# Substitutions in a nanobody against a bacterial response regulatory domain

The target is a bacterial response regulatory domain-containing protein.

Target sequence: MDKAILCVDDEKSILDSLKGQLKRNLGHDFIIEQAEDAKEAMEVLEELMLEQDIQVVVIVSDWLMPDIKGDEFLTEVHARWPGIKKILLTGHANVDAVQRLTNNDSLYAMLQKPWQEDELINTIQSGL

Starting nanobody (the binder), numbered sequentially along the chain: EVQLVESGGGLVQAGGSLRLSCVASGINIENLVTAWYRQPPGNERDWVATIVSVVTLYADSVKGRFTVSRDNAKNTLYLQMNSLEPEDTATYYCWDNVNQIWGQGTLVTVSS

A model of the two together, with the target as the first chain:
């Protein structure tokens, strides 16, 4: 069964950086997918996991998105696919969002922007 | 193998302070969700505090009195407990969400 990592962020430069870092380090073993908002992310998850039998093992998602907050998105993903490790990537800490995600065990890890490449890779590998 | 080892528990009078430590081995805890829980005698485990990255969270009952922190160089969590009350009497556990692993626990007894 093929495995994938999904990156979700409304800023293309962030997605390009994440995808580049992940492909360089993990692209041999994992498909690296991306989405620009929560709606697209859900469509990608459904396509990969329900249509193509590809297991999404990790999501790296921004908290601030145009239509829905990342903690709301990650909570929805957790309700549907609790086995996916969920990483929050954020430019500023939001205590209430972190509280909500940790209260229902939705959150695996959190990284702050800007991040170091090895920090991202080590965090993801801890969950694999 | 991943291990968590708590220490620092003991007997203390009300109003006193203790610092608990949890040394992790086999995993780097710097960016992971990690937490302190406590189990009062005859009761269920209750959440005490969580640290993830730079964010710290506390149960209302300990807010302002307890401080969770992490020393990344030592891969160690700390719980600084001040203004202790008899109700804080419990076995304290550190917990690693990644591996769903508990430490062995350290007993804190607060006497009046």
């Amino acid at each position: 069964m093929d495995k994938a990592i999904l990156c979700v962020d409304d800023e293309k430069s962030i997605l390009d950086s994440l995808k580049g870092q992940l492909k360089r380090n993990l692209g041999h073993d994992f498909i690296i997918e991306q989405a620009e908002d929560a709606k697209e992310a859900m469509e990608v998850l459904e396509e990969l996991m329900l249509e193509q039998d590809i297991q999404v093992v990790v999501i790296v998602s921004d908290w601030l998105m145009p239509d829905i907050k990342g903690d709301e998105f990650l909570t929805e993903v957790h309700a549907r696919w609790p086995g996916i490790k969920k990483i929050l990537l954020t430019g500023h800490a939001n205590v209430d969002a972190v509280q909500r995600l940790t209260n229902n065990d939705s959150l695996y890890a959190m990284l702050q922007k800007p991040w170091q490449e090895d920090e991202l890779i080590n965090t993801i590998q801890s969950g694999l | 193998e991943v291990q968590l080892v708590e220490s620092g528990g003991g007997l203390v009078q009300a109003g006193g302070s203790l610092r608990l430590s949890c040394v992790a081995s086999g995993i780097n805890i710097e960016n992971l969700v990690t937490a302190w829980y406590r189990q009062p005698p005859g009761n269920e485990r209750d959440w005490v505090a969580t640290i993830v990255s730079v964010v710290t969270l506390y149960a209302d009952s300990v807010k302002g009195r307890f401080t969770v922190s992490r020393d990344n160089a030592k891969n160690t969590l700390y719980l600084q407990m001040n203004s202790l009350e008899p109700e804080d009497t419990a076995t304290y556990y550190c917990w690693d969400n990644v591996n769903q692993i508990w430490g062995q626990g350290t007993l804190v007894t607060v006497s009046s």

None of these binders was made or assayed, and all structures and binding effects are predictions.

## 1. p.Asn97Gln

With p.Asn97Gln in CDR3, predicted affinity stayed about level with the starting design. Binder Asn97 had hydrogen-bonded to the backbone of Leu107, in a target loop. The longer glutamine kept that bond and also reached target Asp105, resting against it and bonding to its backbone, while binder Leu32 gained contact with target Ser126. These additions brought no clear benefit, so the starting design remained the template, the best design so far.

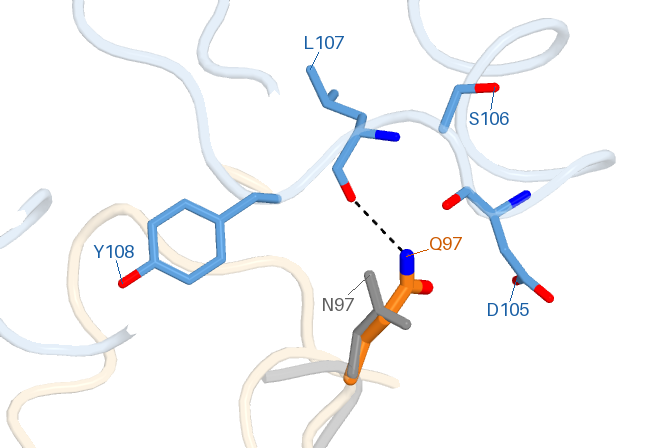
Position 97 in p.Asn97Gln, with the old side chain in gray, the new one in orange and target Asp105, Ser106, Leu107 and Tyr108 in blue. Here and below, any dashes link polar atoms that lie close in one sampled model; only those that persist from model to model count as bonds in the text.

## 2. p.Ile27Ser/p.Leu57Val

The modelled interface deteriorated sharply with p.Ile27Ser/p.Leu57Val. In the template, Ile27 in CDR1 only grazed target Ser126, whereas Leu57 in CDR2 lay against Val98 and Gln99 on a target helix. The variant could not be placed reliably, leaving its contacts unknown. Valine may have been too short to cover that helix, but the two substitutions were not separated.

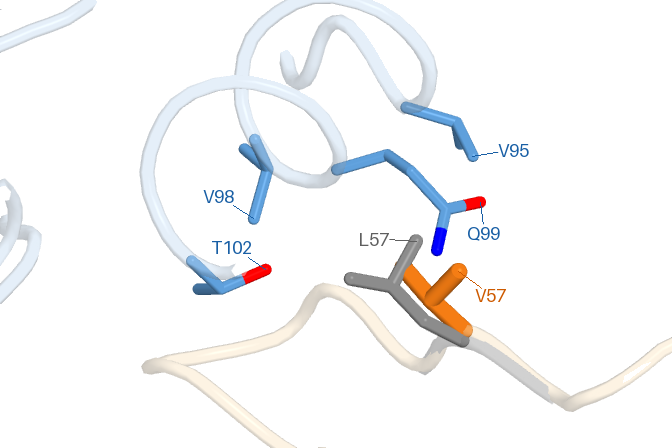
The p.Leu57Val substitution, laid onto the template's pose, near target Val95, Val98, Gln99 and Thr102.

## 3. p.Asn31Leu/p.Val33Leu

The CDR1 pair p.Asn31Leu/p.Val33Leu came out far behind in the prediction. Binder Asn31 had formed a backbone-to-backbone hydrogen bond with target Met110, touched Leu111 and hydrogen-bonded to Glu119. Binder Val33 had paired its backbone with target Tyr108 and nestled against Thr102 and Leu107. No dependable binding pose emerged. A leucine side chain cannot donate a hydrogen bond, so losing the link to Glu119 was one plausible cause.

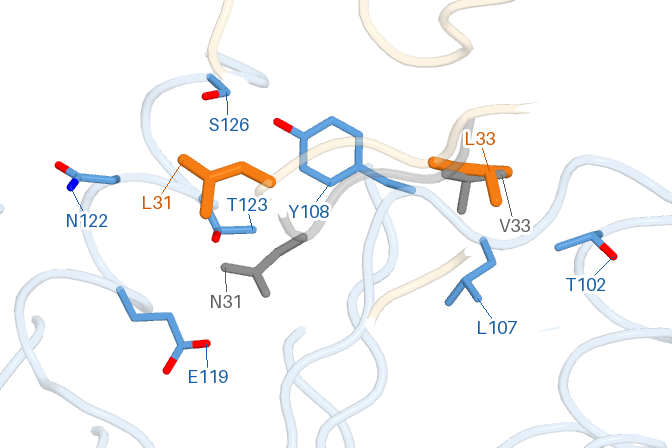
The p.Asn31Leu/p.Val33Leu pair, laid onto the template's pose, near target Thr102, Leu107, Tyr108 and Glu119.

## 4. p.Asn31Trp/p.Val33Thr

Predicted affinity was lower for p.Asn31Trp/p.Val33Thr. Tryptophan put a bulky ring where a small amide had met target Glu119, and threonine brought a hydroxyl to the largely nonpolar contact with target Leu107. Either could have been disruptive, and the modelled complex was too uncertain to say which.

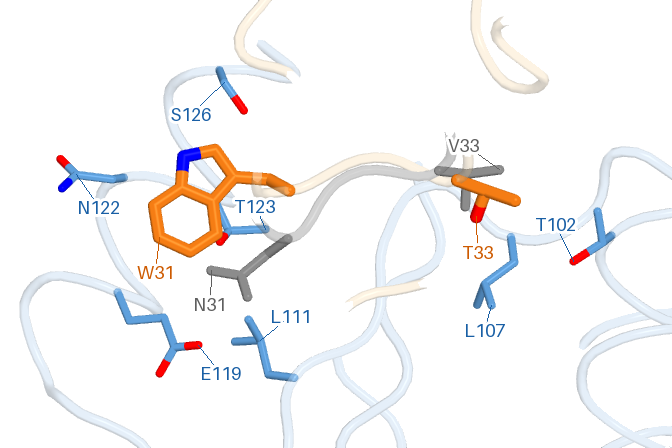
The p.Asn31Trp/p.Val33Thr pair with target Thr102, Leu107, Leu111 and Glu119.

## 5. p.Asn31Ile/p.Val98Phe

Combining p.Asn31Ile/p.Val98Phe made the modelled interface much worse. Isoleucine removed the amide that had bonded to target Glu119, while phenylalanine enlarged a CDR3 residue that had leaned on target Tyr108. The nanobody found no convincing position on the target. Every replacement of Asn31 had now accompanied a loss, suggesting that its polar side chain mattered, although each came with a second substitution.

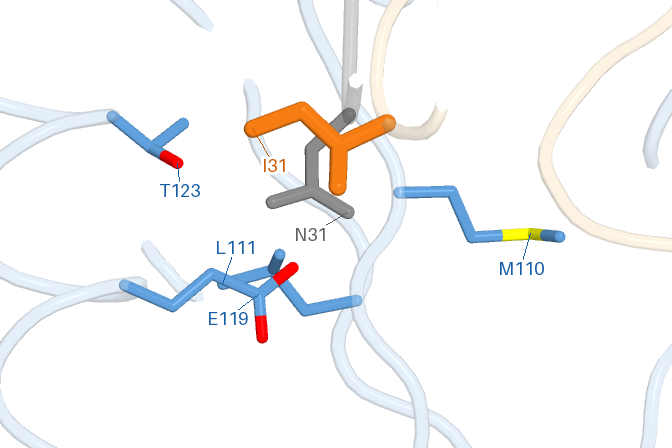
The p.Asn31Ile substitution beside target Met110, Leu111, Glu119 and Thr123.

## 6. p.Leu32Gln

On its own, p.Leu32Gln lowered predicted affinity greatly. Binder Leu32, in CDR1, had rested against target Tyr108, and with glutamine there the binding mode became uncertain. Glutamine is similar in size to leucine but costs more to remove from water, so this contact probably depended on a nonpolar side chain.

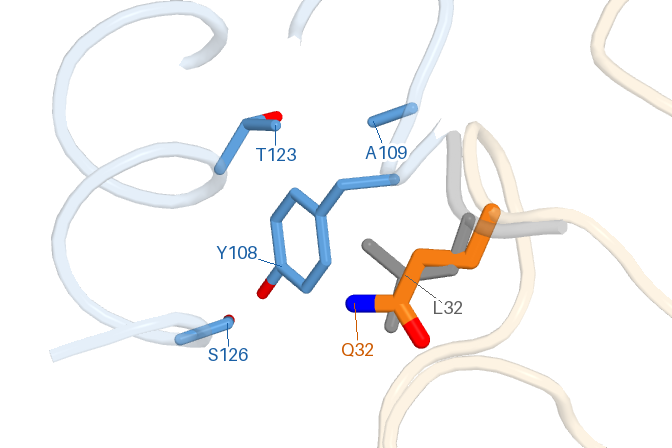
The p.Leu32Gln substitution with target Tyr108, Ala109, Thr123 and Ser126.

## 7. p.Ile27Leu/p.Leu57Ile

The design carrying p.Ile27Leu/p.Leu57Ile fell behind the template in the prediction. Both substitutions preserved size and hydrophobicity while moving a branch point, yet no trustworthy pose resulted. Binder Ile27 had hardly met target Ser126, which made position 57 the likelier cause. Isoleucine, like the valine of design 2, branches next to the backbone and may have fitted poorly against target Val98 and Gln99.

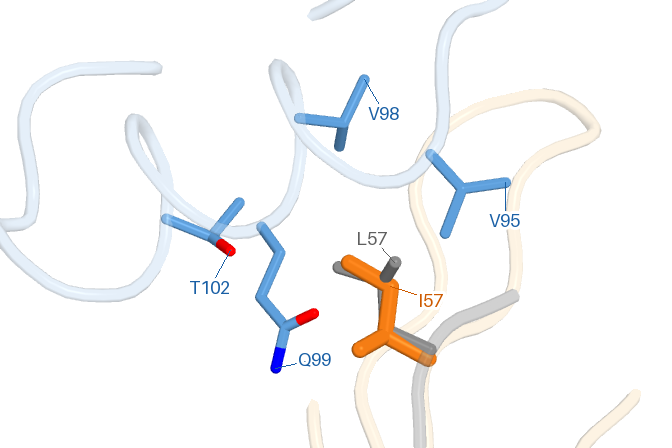
The p.Leu57Ile substitution facing target Val95, Val98, Gln99 and Thr102.

## 8. p.Ile27Thr/p.Ser53Asn

A large drop in predicted affinity followed p.Ile27Thr/p.Ser53Asn. Binder Ser53, in CDR2, had sat against target Met110, where the larger asparagine might have been crowded. Threonine also made position 27, at the fringe near target Ser126, more polar. With the variant's placement unresolved, neither explanation could be checked.

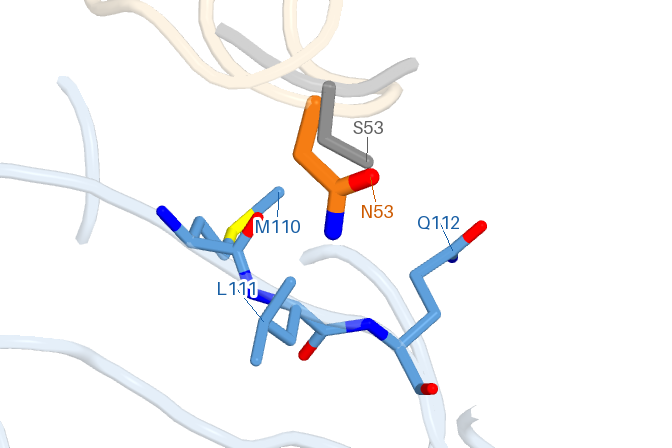
The p.Ser53Asn substitution, laid onto the template's pose, near target Met110, Leu111 and Gln112.

## 9. p.Leu32Tyr

The modelled interface deteriorated with p.Leu32Tyr. An aromatic ring might in principle have stacked on target Tyr108, where the leucine had lain, but the prediction settled on no reliable arrangement. Together with design 6, this suggested that binder position 32 suited a moderately sized aliphatic residue better than a polar or bulky one.

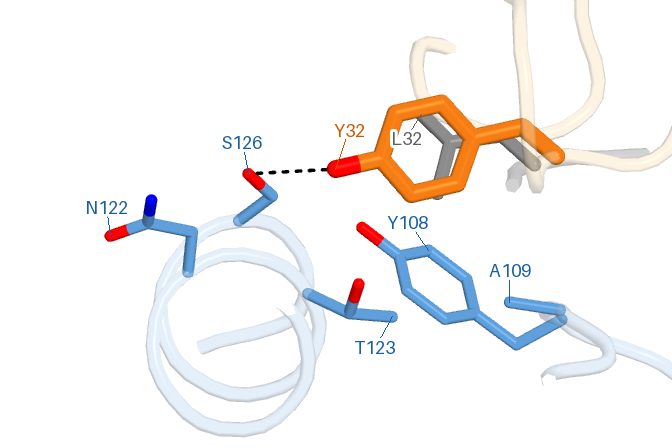
The p.Leu32Tyr substitution with target Tyr108, Ala109, Asn122, Thr123 and Ser126.

## 10. p.Val98Ala/p.Asn99Ser

The CDR3 pair p.Val98Ala/p.Asn99Ser came out far ahead in the prediction and became the template. Binder Ala98 still touched target Tyr108, as valine had, and neither asparagine nor serine at binder position 99 held a lasting contact. The backbone hydrogen bond between binder Val33 and target Tyr108 was actually lost, so the contacts did not explain the gain. Smaller side chains may have let CDR3 settle more comfortably.

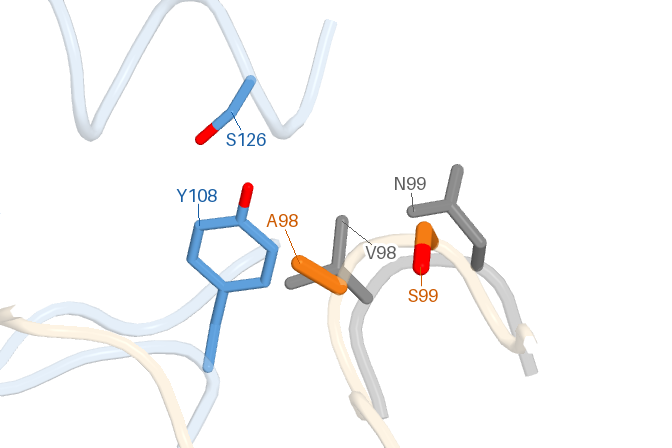
The p.Val98Ala/p.Asn99Ser pair near target Tyr108 and Ser126.

## 11. p.Ile27Tyr/p.Val52Met

Predicted affinity was much lower with p.Ile27Tyr/p.Val52Met, and the pair was dropped. In the new template, Ile27 lay against target Ser126, and Val52 in CDR2 fitted against target Leu107 and Met110. Both replacements were larger and might have overfilled their sites, but the variant's pose was too doubtful to show a clash.

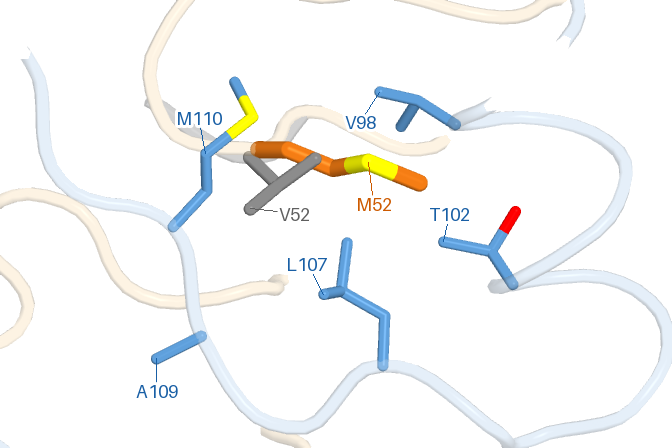
The p.Val52Met substitution, laid onto the template's pose, near target Leu107, Ala109 and Met110.

## 12. p.Asn28Thr/p.Ser99Asn

With p.Asn28Thr/p.Ser99Asn, which returned position 99 to its original residue, the modelled interface worsened. Neither binder position had held a steady contact before, and both now brushed target Ser126. Binder Val33 regained its backbone bond with target Tyr108, and binder Ala98 formed a backbone hydrogen bond to target Lys85. These gains left the loss unexplained. Serine at 99 may have been helping, but the accompanying CDR1 substitution prevented a firm conclusion, and the template was retained.

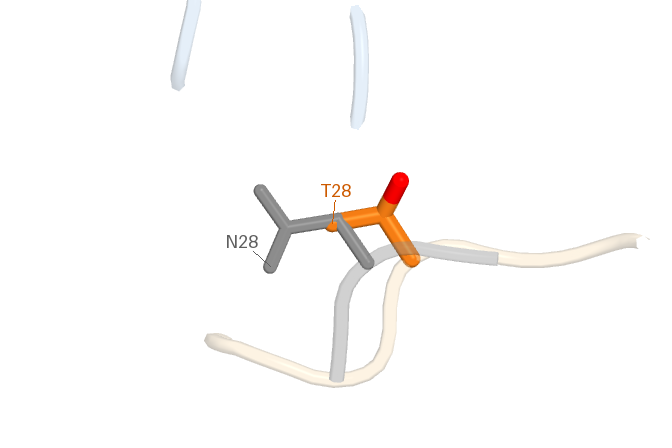
The p.Asn28Thr substitution, with no target residue close enough to be drawn.

## 13. p.Glu30Gln/p.Leu32Ile

Predicted affinity was higher for the CDR1 pair p.Glu30Gln/p.Leu32Ile, and both were carried forward. Binder Glu30 had placed a negative charge near target Glu119. The neutral glutamine made only light contact there and presumably relieved the repulsion. Binder Ile32 kept an aliphatic surface against target Tyr108. Nearby, binder Val33 recovered its backbone bond with Tyr108 and also leaned on that residue, while binder Val52 regained contact with target Ala109. Neither substitution was tried alone, so the credit belonged to the pair.

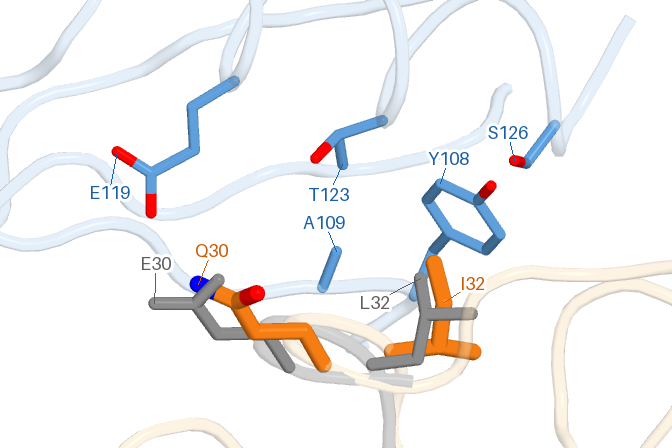
The p.Glu30Gln/p.Leu32Ile pair with target Tyr108, Ala109, Glu119 and Ser126.

## 14. p.Val54Tyr

The CDR2 substitution p.Val54Tyr left predicted affinity essentially unchanged. Binder Val54 had touched target Gln112. Tyrosine kept that contact, extended to target Met110 and Ala93, and hydrogen-bonded to the Ala93 backbone. The site evidently had room for a ring, but the new interactions may only have offset the cost of ordering it and displacing water. Valine stayed in the template.

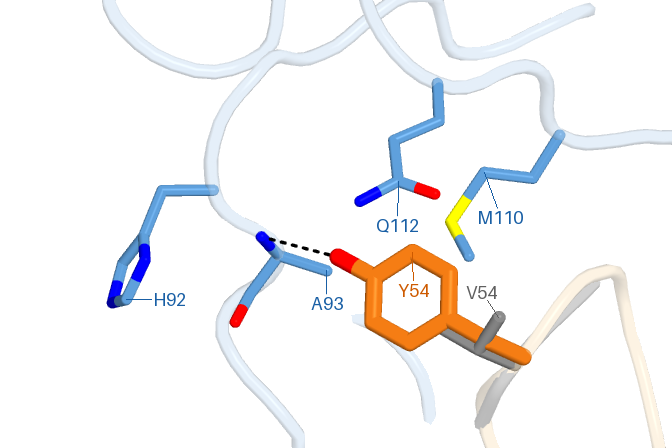
The p.Val54Tyr substitution with target His92, Ala93, Met110 and Gln112.

## 15. p.Val33Leu

Introduced alone, p.Val33Leu roughly tied with the template in the prediction and was not kept. Binder Val33 had fitted against target Thr102, Leu107 and Tyr108. Leucine retained close packing only with Leu107, but preserved the backbone bond to Tyr108. This tolerance pointed to p.Asn31Leu as the likelier source of the loss in design 3, although the template had changed since then.

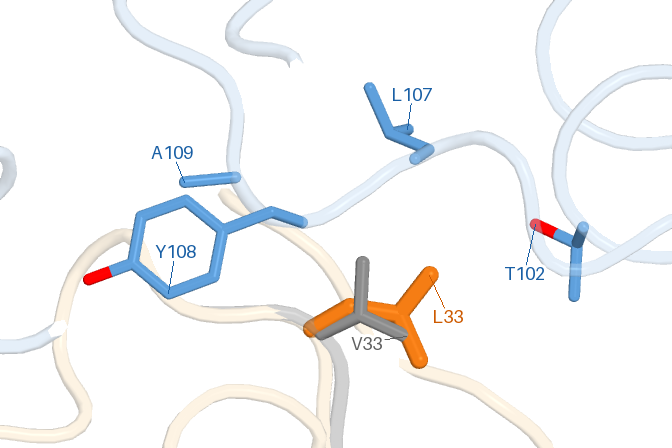
The p.Val33Leu substitution beside target Thr102, Leu107, Tyr108 and Ala109.

## 16. p.Asn97Lys

The modelled interface improved with p.Asn97Lys, giving a new template. Binder Asn97 had bonded to the backbone of target Leu107 and rested on Tyr108. Lysine kept the Tyr108 contact, moved its hydrogen bond to the backbone of target Asp105, and formed a salt bridge with that residue's carboxylate. Binder Ala98 also gained contact with target Ser126. Glutamine had reached Asp105 in design 1 without benefit, albeit on an earlier template, so the positive charge was probably what helped.

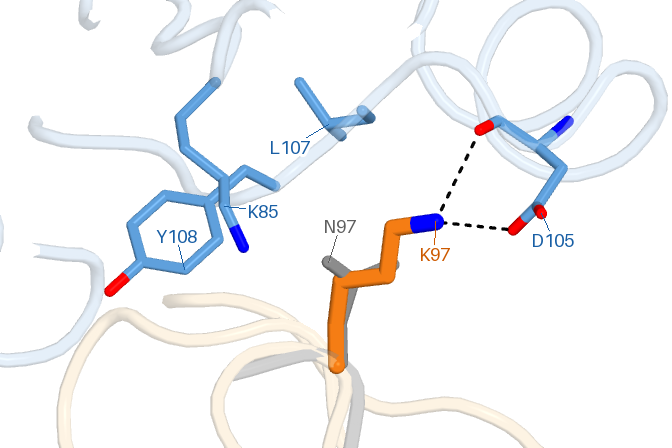
The p.Asn97Lys substitution with target Lys85, Asp105, Leu107 and Tyr108.

## 17. p.Ile27Leu

Predicted affinity hardly moved with p.Ile27Leu, and isoleucine was retained. Binder Ile27 had lain against target Ser126, whereas leucine only skimmed it. Loosening this peripheral contact at no clear cost supported the inference that p.Leu57Ile had caused the loss in design 7, again allowing for the different template.

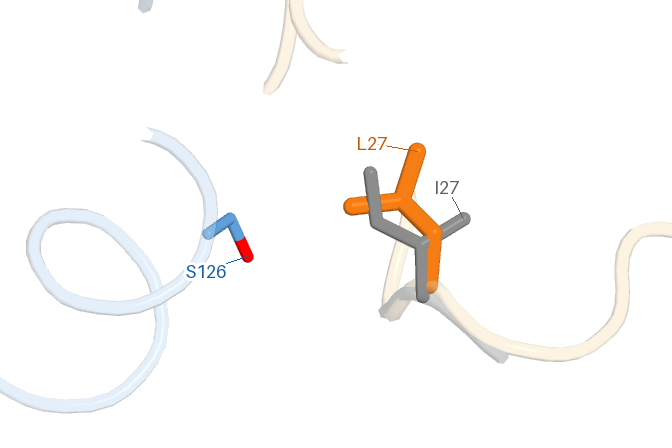
The p.Ile27Leu substitution next to target Ser126.

## The best design

Design 16 was the best overall, combining p.Glu30Gln/p.Leu32Ile/p.Asn97Lys/p.Val98Ala/p.Asn99Ser. It came out far ahead of the starting nanobody in the prediction, with a confidently modelled interface. In that model, binder Gln30 hydrogen-bonded to target Glu119, and binder Asn31 to both Glu119 and Thr123.

Final sequence: EVQLVESGGGLVQAGGSLRLSCVASGINIQNIVTAWYRQPPGNERDWVATIVSVVTLYADSVKGRFTVSRDNAKNTLYLQMNSLEPEDTATYYCWDKASQIWGQGTLVTVSS

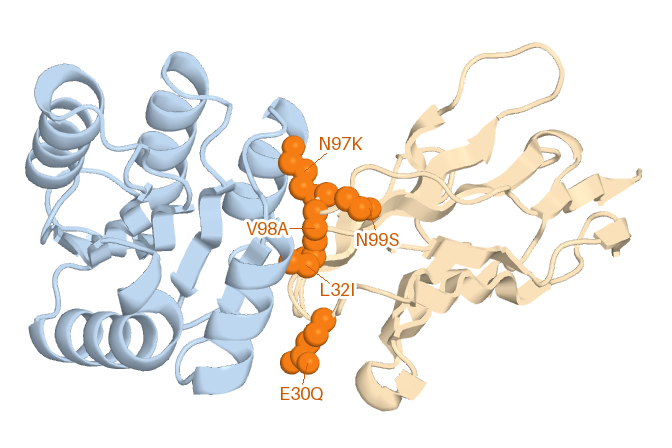
The whole final complex, with the target in pale blue, the binder in pale orange and the side chains that differ from the start as orange spheres.

## What this target wants from a binder

The predictions favored a CDR1 anchored along the target's Tyr108 to Met110 stretch by backbone bonds from binder positions 31 and 33. Its preferred side chains were a neutral amide at 30 and asparagine at 31, facing target Glu119, followed by aliphatic residues: isoleucine or leucine at 32 against target Tyr108, and valine or leucine at 33 against target Leu107.

In CDR2, the best models kept Val52, Ser53 and Val55 around target Met110, and Leu57 against the target helix bearing Val98, Gln99 and Thr102. In CDR3, they favored lysine at 97 to pair with target Asp105, and the small combination of Ala98 and Ser99.

The clearest things to avoid, according to the predictions, were polar or bulky residues at binder position 32. Paired substitutions also cautioned against a negative charge near target Glu119, hydrophobic replacements for Asn31, larger residues at 52 and 53, and branching next to the backbone at 57. Extra contacts alone, as with Tyr54 or Gln97 in the binder, did not raise predicted affinity.